The site on this target, NAD(P)H-dependent oxidoreductase subunit E, posed a problem of mixed chemistry. Its strands and loops set acidic side chains right beside aliphatic ones, so a binder had to cover greasy surface without leaving carboxylates or backbone groups short of polar partners. The binder was a nanobody, numbered here sequentially along its chain, as is the target.

Target: MKRLQVQVCACNKCIMMGAMEIMENIESLKKLKVQLRLQTQIDLIMDKKICGDLSDDAAPVVIINDEVIEQATPEIVMEKIVKLTQRK

Starting design: QVQLQESGGGLVQAGGSLRVSCAASGRTSSILVTAWFRQAPGKEREFLAAMLSSGSTRYGDSVRGRFTISRDYAKNSVDLQLDGLRPEDTAVYYCAALVRGGSIREPESYGYWGQGTQVTVSS

Every structure and every effect on binding described here was computed, and none was measured.

In the starting model, the binder's CDR3 ran alongside the target strand carrying V68 and E70. Binder G102 and I104 paired backbone to backbone with target V68 and D66, while binder R100 and R105 formed salt bridges with E70 and D66. CDR2 met the target around Q5, Q7 and I50, and CDR1 rested on its D53 and L54. This design was the first baseline, the best design so far, on which each candidate was built and against which it was judged.

## Candidate 1: G101R

In the G101R variant, predicted recognition of the target was poorer. The backbone of this CDR3 glycine had hydrogen-bonded to target E70, and with arginine there the binder found no reliable placement. A positive charge near glutamate looks attractive, but without a trustworthy complex the contacts could not explain the loss. The edit was dropped.

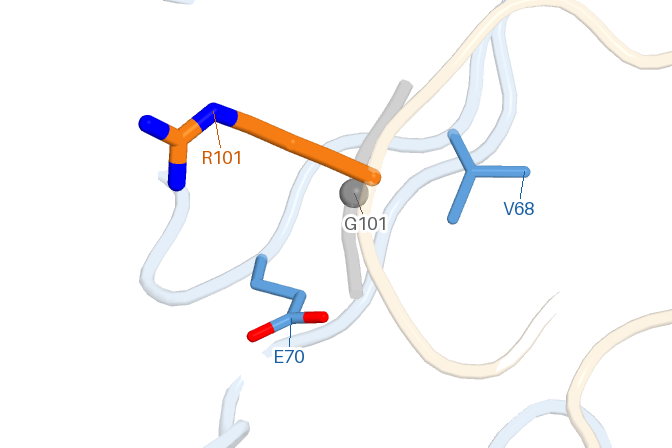
G101R beside target V68 and E70, with the old side chain gray, the new one orange and target residues blue. Only one of the repeated predictions is pictured each time, with dashes for its possible hydrogen bonds; the discussion ignores those that don't recur across predictions.

## Candidate 2: T34V/S56R

Under T34V/S56R, the modelled interface became neither stronger nor weaker. CDR1 position 34 had no consistent contact with either side chain. In CDR2, position 56 traded its hydrogen bond to target Q7 for a salt bridge with target D47. Meanwhile, hydrogen bonds from binder S53, R58 and G101 to target I50, Q7 and E70, respectively, disappeared, perhaps cancelling the gain. The baseline stood.

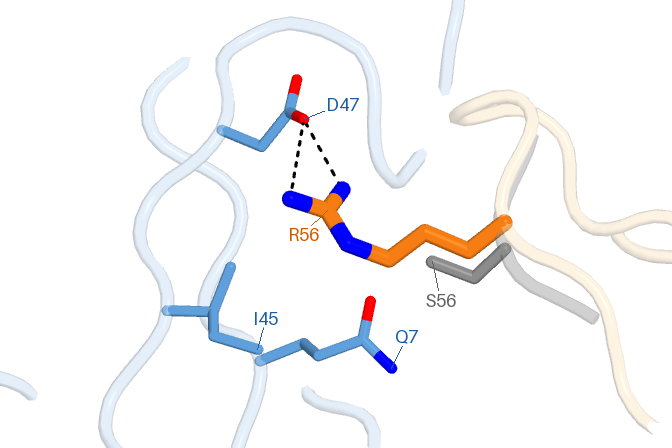
S56R with target Q7, I45 and D47.

## Candidate 3: L32V/G101H

According to the prediction, L32V/G101H made the binder worse at holding the target. L32 in CDR1 had packed against target L54, and G101 had bonded to target E70, but the variant gave no dependable complex. Shortening the leucine, enlarging the glycine or both could have been responsible. Neither edit was kept.

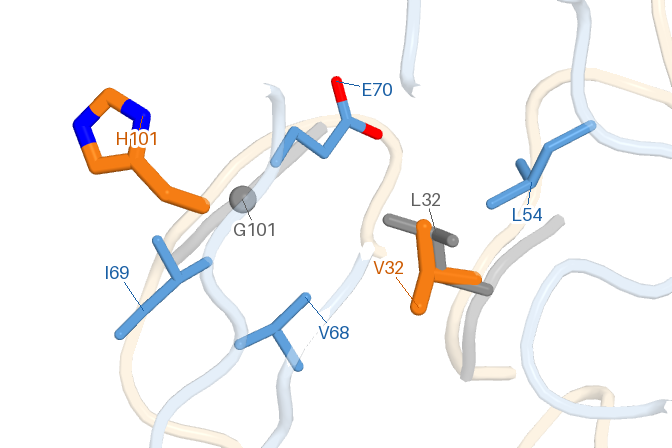
L32V/G101H with target L54, V68, I69 and E70.

## Candidate 4: S56I

In the S56I variant, predicted recognition was intact. Isoleucine, having no hydroxyl, gave up the hydrogen bond to target Q7 and only grazed that residue. Binder R58 lost its bond to Q7 too. These polar contacts apparently contributed little, and the baseline was unchanged.

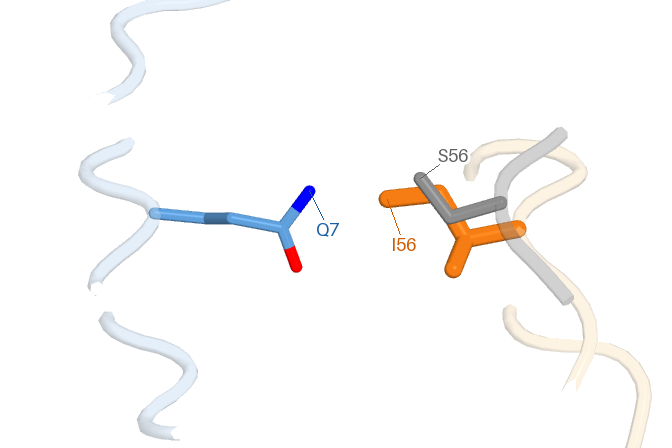
S56I next to target Q7.

## Candidate 5: G102A

Under G102A, the computed interface became weaker, and the edit was rejected. G102 had paired its backbone with that of target V68, and adding just a methyl group left the binder's position uncertain. Glycine permits close approach and backbone angles that other residues resist, so the pairing probably depended on one of those properties.

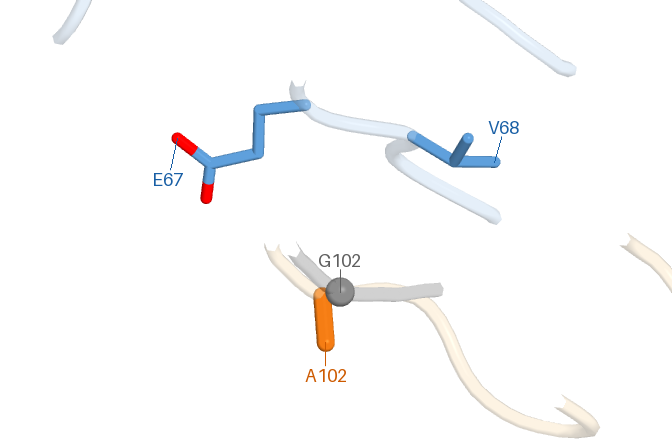
G102A with target E67 and V68.

## Candidate 6: V33L

The prediction for V33L was a binder no better or worse at holding the target. Valine at this CDR1 position only brushed target V68, and the longer leucine did the same. The extra carbon found no new surface to cover, and the edit was not kept.

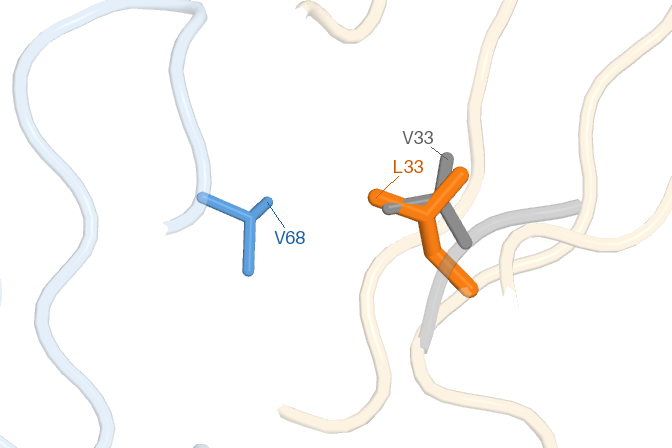
V33L near target V68.

## Candidate 7: S53R

In the S53R variant, predicted recognition was better. The CDR2 serine had hydrogen-bonded to the backbone of target I50. Arginine bonded instead to the backbone of K49 and lay along the target loop, against K49, I50, C51 and G52. It formed no salt bridge, so the benefit likely came from a long side chain covering the loop. Elsewhere, binder S29 gained a backbone pairing with target D53, and binder S54 bonded to target Q7 as R58 let go of it. This became the baseline.

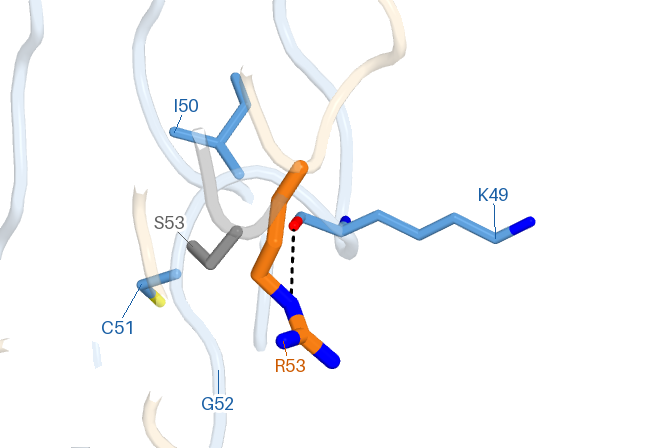
S53R with target K49, I50, C51 and G52.

## Candidate 8: R53H

Under R53H, the modelled interface stayed about as strong. Histidine still packed against target K49 and G52, but gave up I50, C51 and the backbone hydrogen bond. Binder S54 settled against target K49 and I50, possibly compensating, though it lost its bond to target Q7 and binder L52 lost its packing on target I63. Arginine stayed in the baseline.

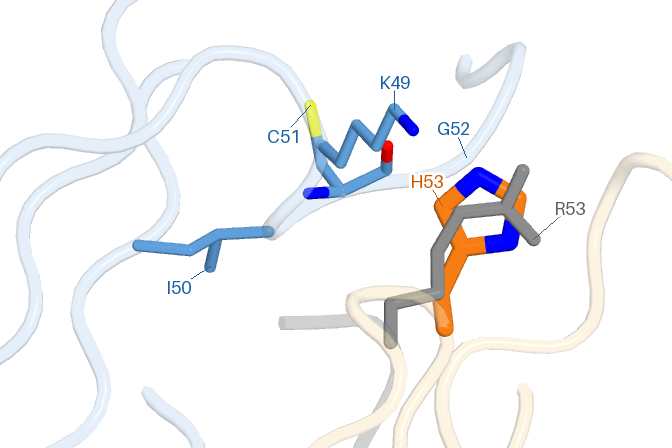
R53H with target K49, I50, C51 and G52.

## Candidate 9: I104K/R105N

According to the prediction, I104K/R105N made the binder far worse at holding the target. In CDR3, I104 had paired with the backbone of target D66 and packed against D66 and V68, while R105 had formed a salt bridge with D66. No credible complex remained. The pair put a charge where a hydrophobic side chain had been and removed the aspartate's partner next door, and either could have done the damage. Both were discarded.

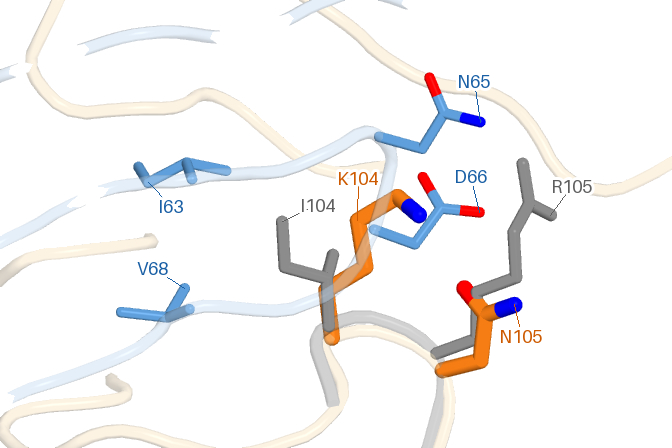
I104K/R105N laid onto the earlier design's pose, with target I63, N65, D66 and V68.

## Candidate 10: R100D

In the R100D variant, predicted recognition was poorer. By this stage, R100 in CDR3 made only glancing contact with target E70, so there was little to lose directly. Aspartate, however, brought a negative charge close to that glutamate. Repulsion was the likely cost, and new packing of binder S54 on target K49 and I50 did not offset it. Arginine was retained.

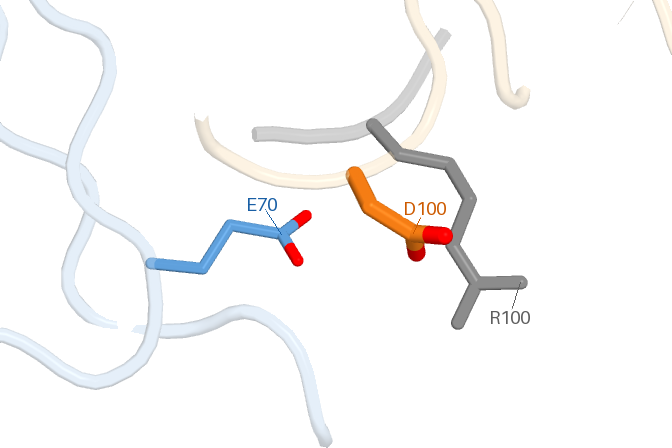
R100D beside target E70.

## Candidate 11: S56I/S103N

Under S56I/S103N, the computed interface became stronger. I56 packed against target Q7 where serine had hydrogen-bonded. In CDR3, N103 packed against target D66, which serine had scarcely reached. The gain came despite the loss of the binder's L52 contact with target I63 and its S54 bond to Q7. S56I alone had been neutral, which hints at S103N, but that test preceded S53R, so the credit could not be assigned. Both edits joined the baseline.

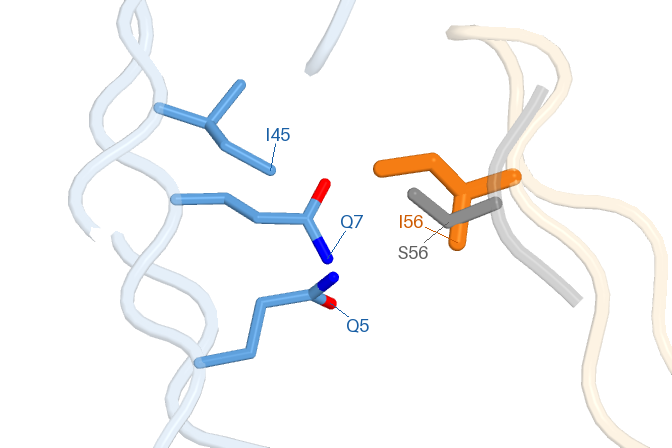
S56I with target Q5, Q7 and I45.

## Candidate 12: R53L

The R53L edit left the binder worse at holding the target in the prediction. Arginine in this baseline covered target I50, C51 and G52, whereas leucine packed only on K49. Since arginine and histidine had both reached G52, the position seemed to reward extension along the loop more than hydrophobicity. The baseline kept R53.

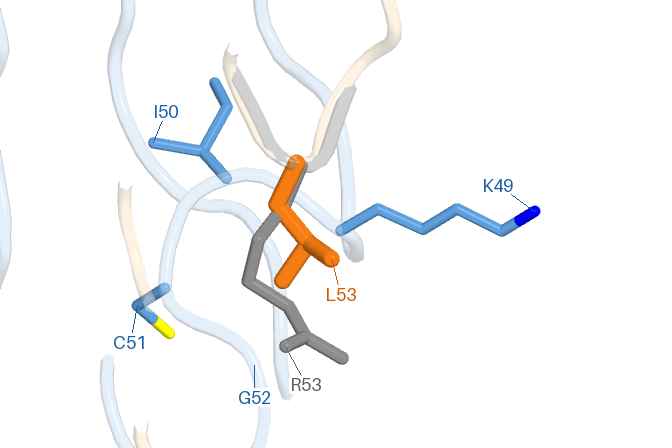
R53L with target K49, I50, C51 and G52.

## Candidate 13: R53S/R58Q

In the R53S/R58Q variant, predicted recognition was much poorer. Serine hydrogen-bonded to the backbone of target K49 and I50 but gave up arginine's packing on the loop. Further along CDR2, glutamine kept the bond to the backbone of target N65, while losing the hydrogen bond to Q5 and the salt bridge with D66. Serine at 53 was already the less favored choice, and R58Q plausibly deepened the loss, though it was never tested alone. Neither edit went forward.

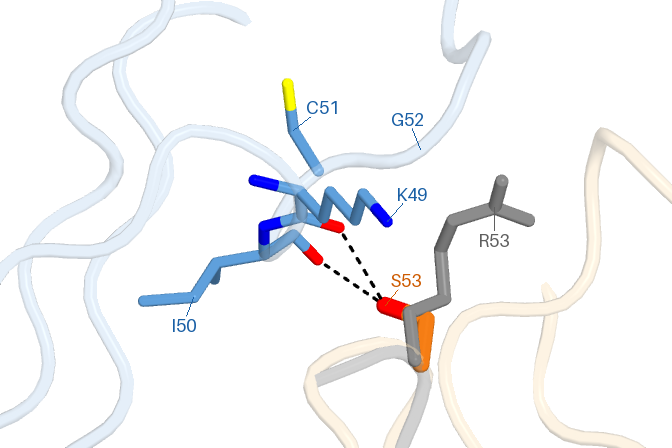
R53S with target K49, I50, C51 and G52.

## Candidate 14: L32Y

Under L32Y, the modelled interface became stronger. The CDR1 leucine had by now been packing only on target C51. Tyrosine reached C51, L54, V61, V68 and E70, and hydrogen-bonded to E70. An aromatic ring tipped with a hydroxyl seems well matched to a hydrophobic patch with an acid at its rim. Binder L98 also gained packing on target V68, as did binder R53 and S54 on target K49. L32Y entered the baseline.

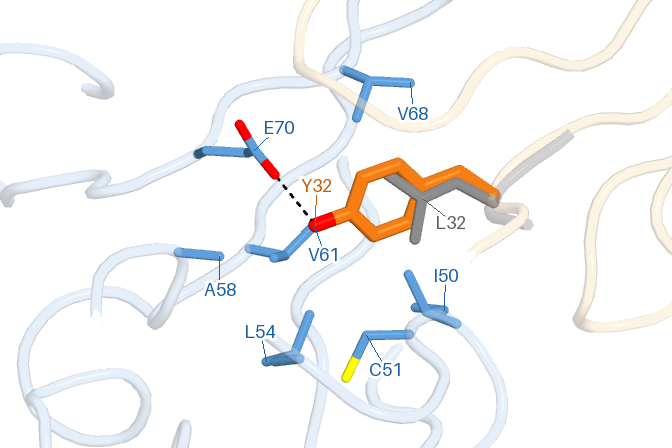
L32Y with target I50, C51, L54, A58, V61, V68 and E70.

## Candidate 15: G101R

According to the prediction, G101R on this baseline made the binder no better or worse at holding the target. Arginine preserved the backbone hydrogen bond to target E70 and packed against that residue, while binder S54 slipped off target K49. The same edit had hurt the starting design, so the contacts added since may have steadied the complex enough to tolerate it. Glycine stayed.

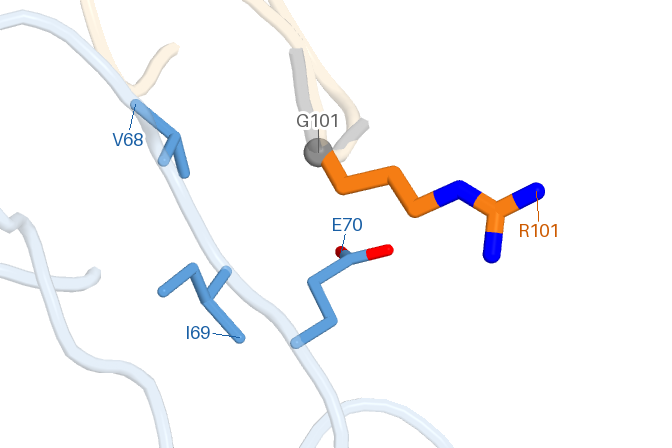
G101R with target V68, I69 and E70.

## Candidate 16: R53S/G102I

In the R53S/G102I variant, predicted recognition was far poorer. R53 had covered the target loop from K49 to G52, and G102 had paired with the backbone of target V68. The variant could not be placed with any certainty. Since even alanine had been unfavorable at 102, a branched isoleucine probably disrupted the pairing, but losing the arginine likely contributed as well. Both edits were dropped.

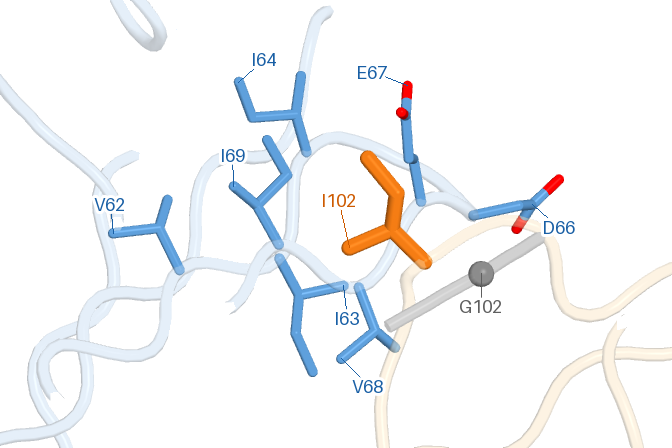
G102I laid onto the earlier design's pose, with target V62, I63, I64, D66, E67, V68 and I69.

## Candidate 17: Y32R

Under Y32R, the computed interface became weaker. Arginine formed a salt bridge with target E70, bonded to the backbone of target C51 and packed on both, but lost tyrosine's contacts with L54, V61 and V68. Binder R53 gained a bond to the backbone of target K49 while leaving I50 and C51, and binder S54 came off K49. Covering the hydrophobic patch appeared to be worth more than the charge pair, and tyrosine remained.

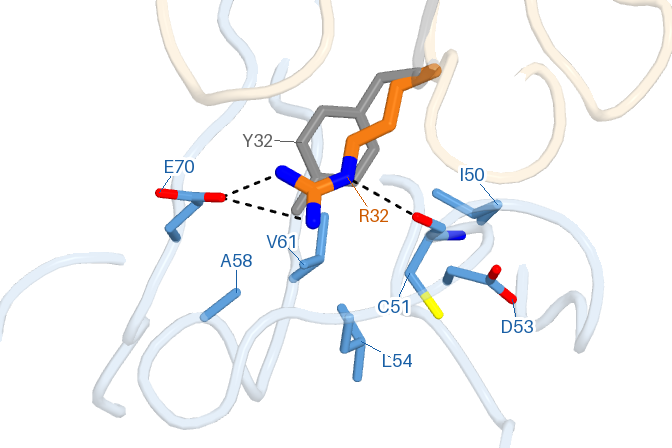
Y32R with target I50, C51, D53, L54, A58, V61 and E70.

## Candidate 18: L52F/I104V

With L52F/I104V, the binder was predicted to hold the target about as well as before. In CDR2, phenylalanine packed on target I63, which leucine had only skimmed. In CDR3, valine kept the backbone pairing and packing with target D66 but no longer reached V68. Binder I56 picked up target Q5, and binder S54 exchanged packing on target K49 for a bond to Q7. Gains and losses may have balanced, and the baseline was unchanged.

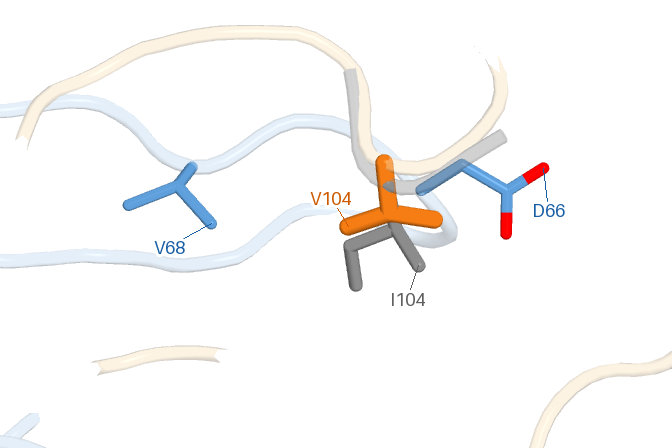
I104V with target D66 and V68.

## The resulting design

The best design was candidate 14, carrying L32Y/S53R/S56I/S103N. Its predicted binding was far better than that of the starting design, and its interface was modelled with confidence.

Final design: QVQLQESGGGLVQAGGSLRVSCAASGRTSSIYVTAWFRQAPGKEREFLAAMLRSGITRYGDSVRGRFTISRDYAKNSVDLQLDGLRPEDTAVYYCAALVRGGNIREPESYGYWGQGTQVTVSS

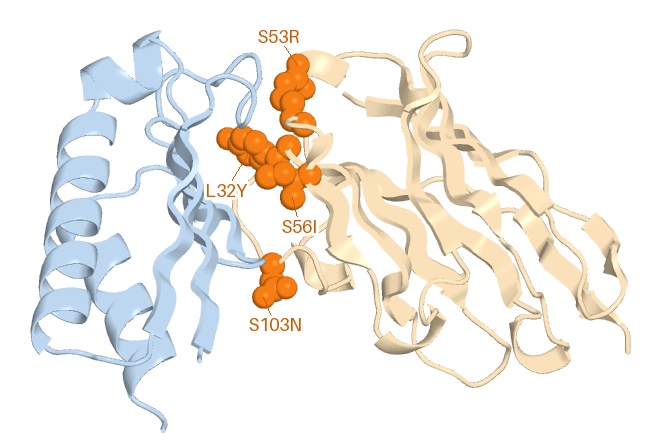
The whole final complex, with the target pale blue, the binder pale orange and side chains that differ from the start as orange spheres.

## What this target wants

The predictions favored a CDR3 that pairs its backbone with the target from D66 to V68. That meant glycine at binder position 102 and an aliphatic residue at 104, with arginines at 58 and 105 meeting target D66, although 58, 104 and 105 were only changed in double edits. Around this core, they favored tyrosine at 32, covering target C51, L54, V61 and V68 while bonding to E70, and arginine or histidine at 53 to lie along the target's K49 to G52 loop. Isoleucine at 56 and asparagine at 103 helped as a pair.

They disfavored a side chain at binder position 102, an acid at 100 near target E70, serine or leucine at 53, and the combination of lysine at 104 with asparagine at 105. Glycine was the safer choice at 101, where arginine's effect depended on the rest of the binder. Acidic as the site is, the predictions did not favor a new salt bridge bought at the cost of hydrophobic packing.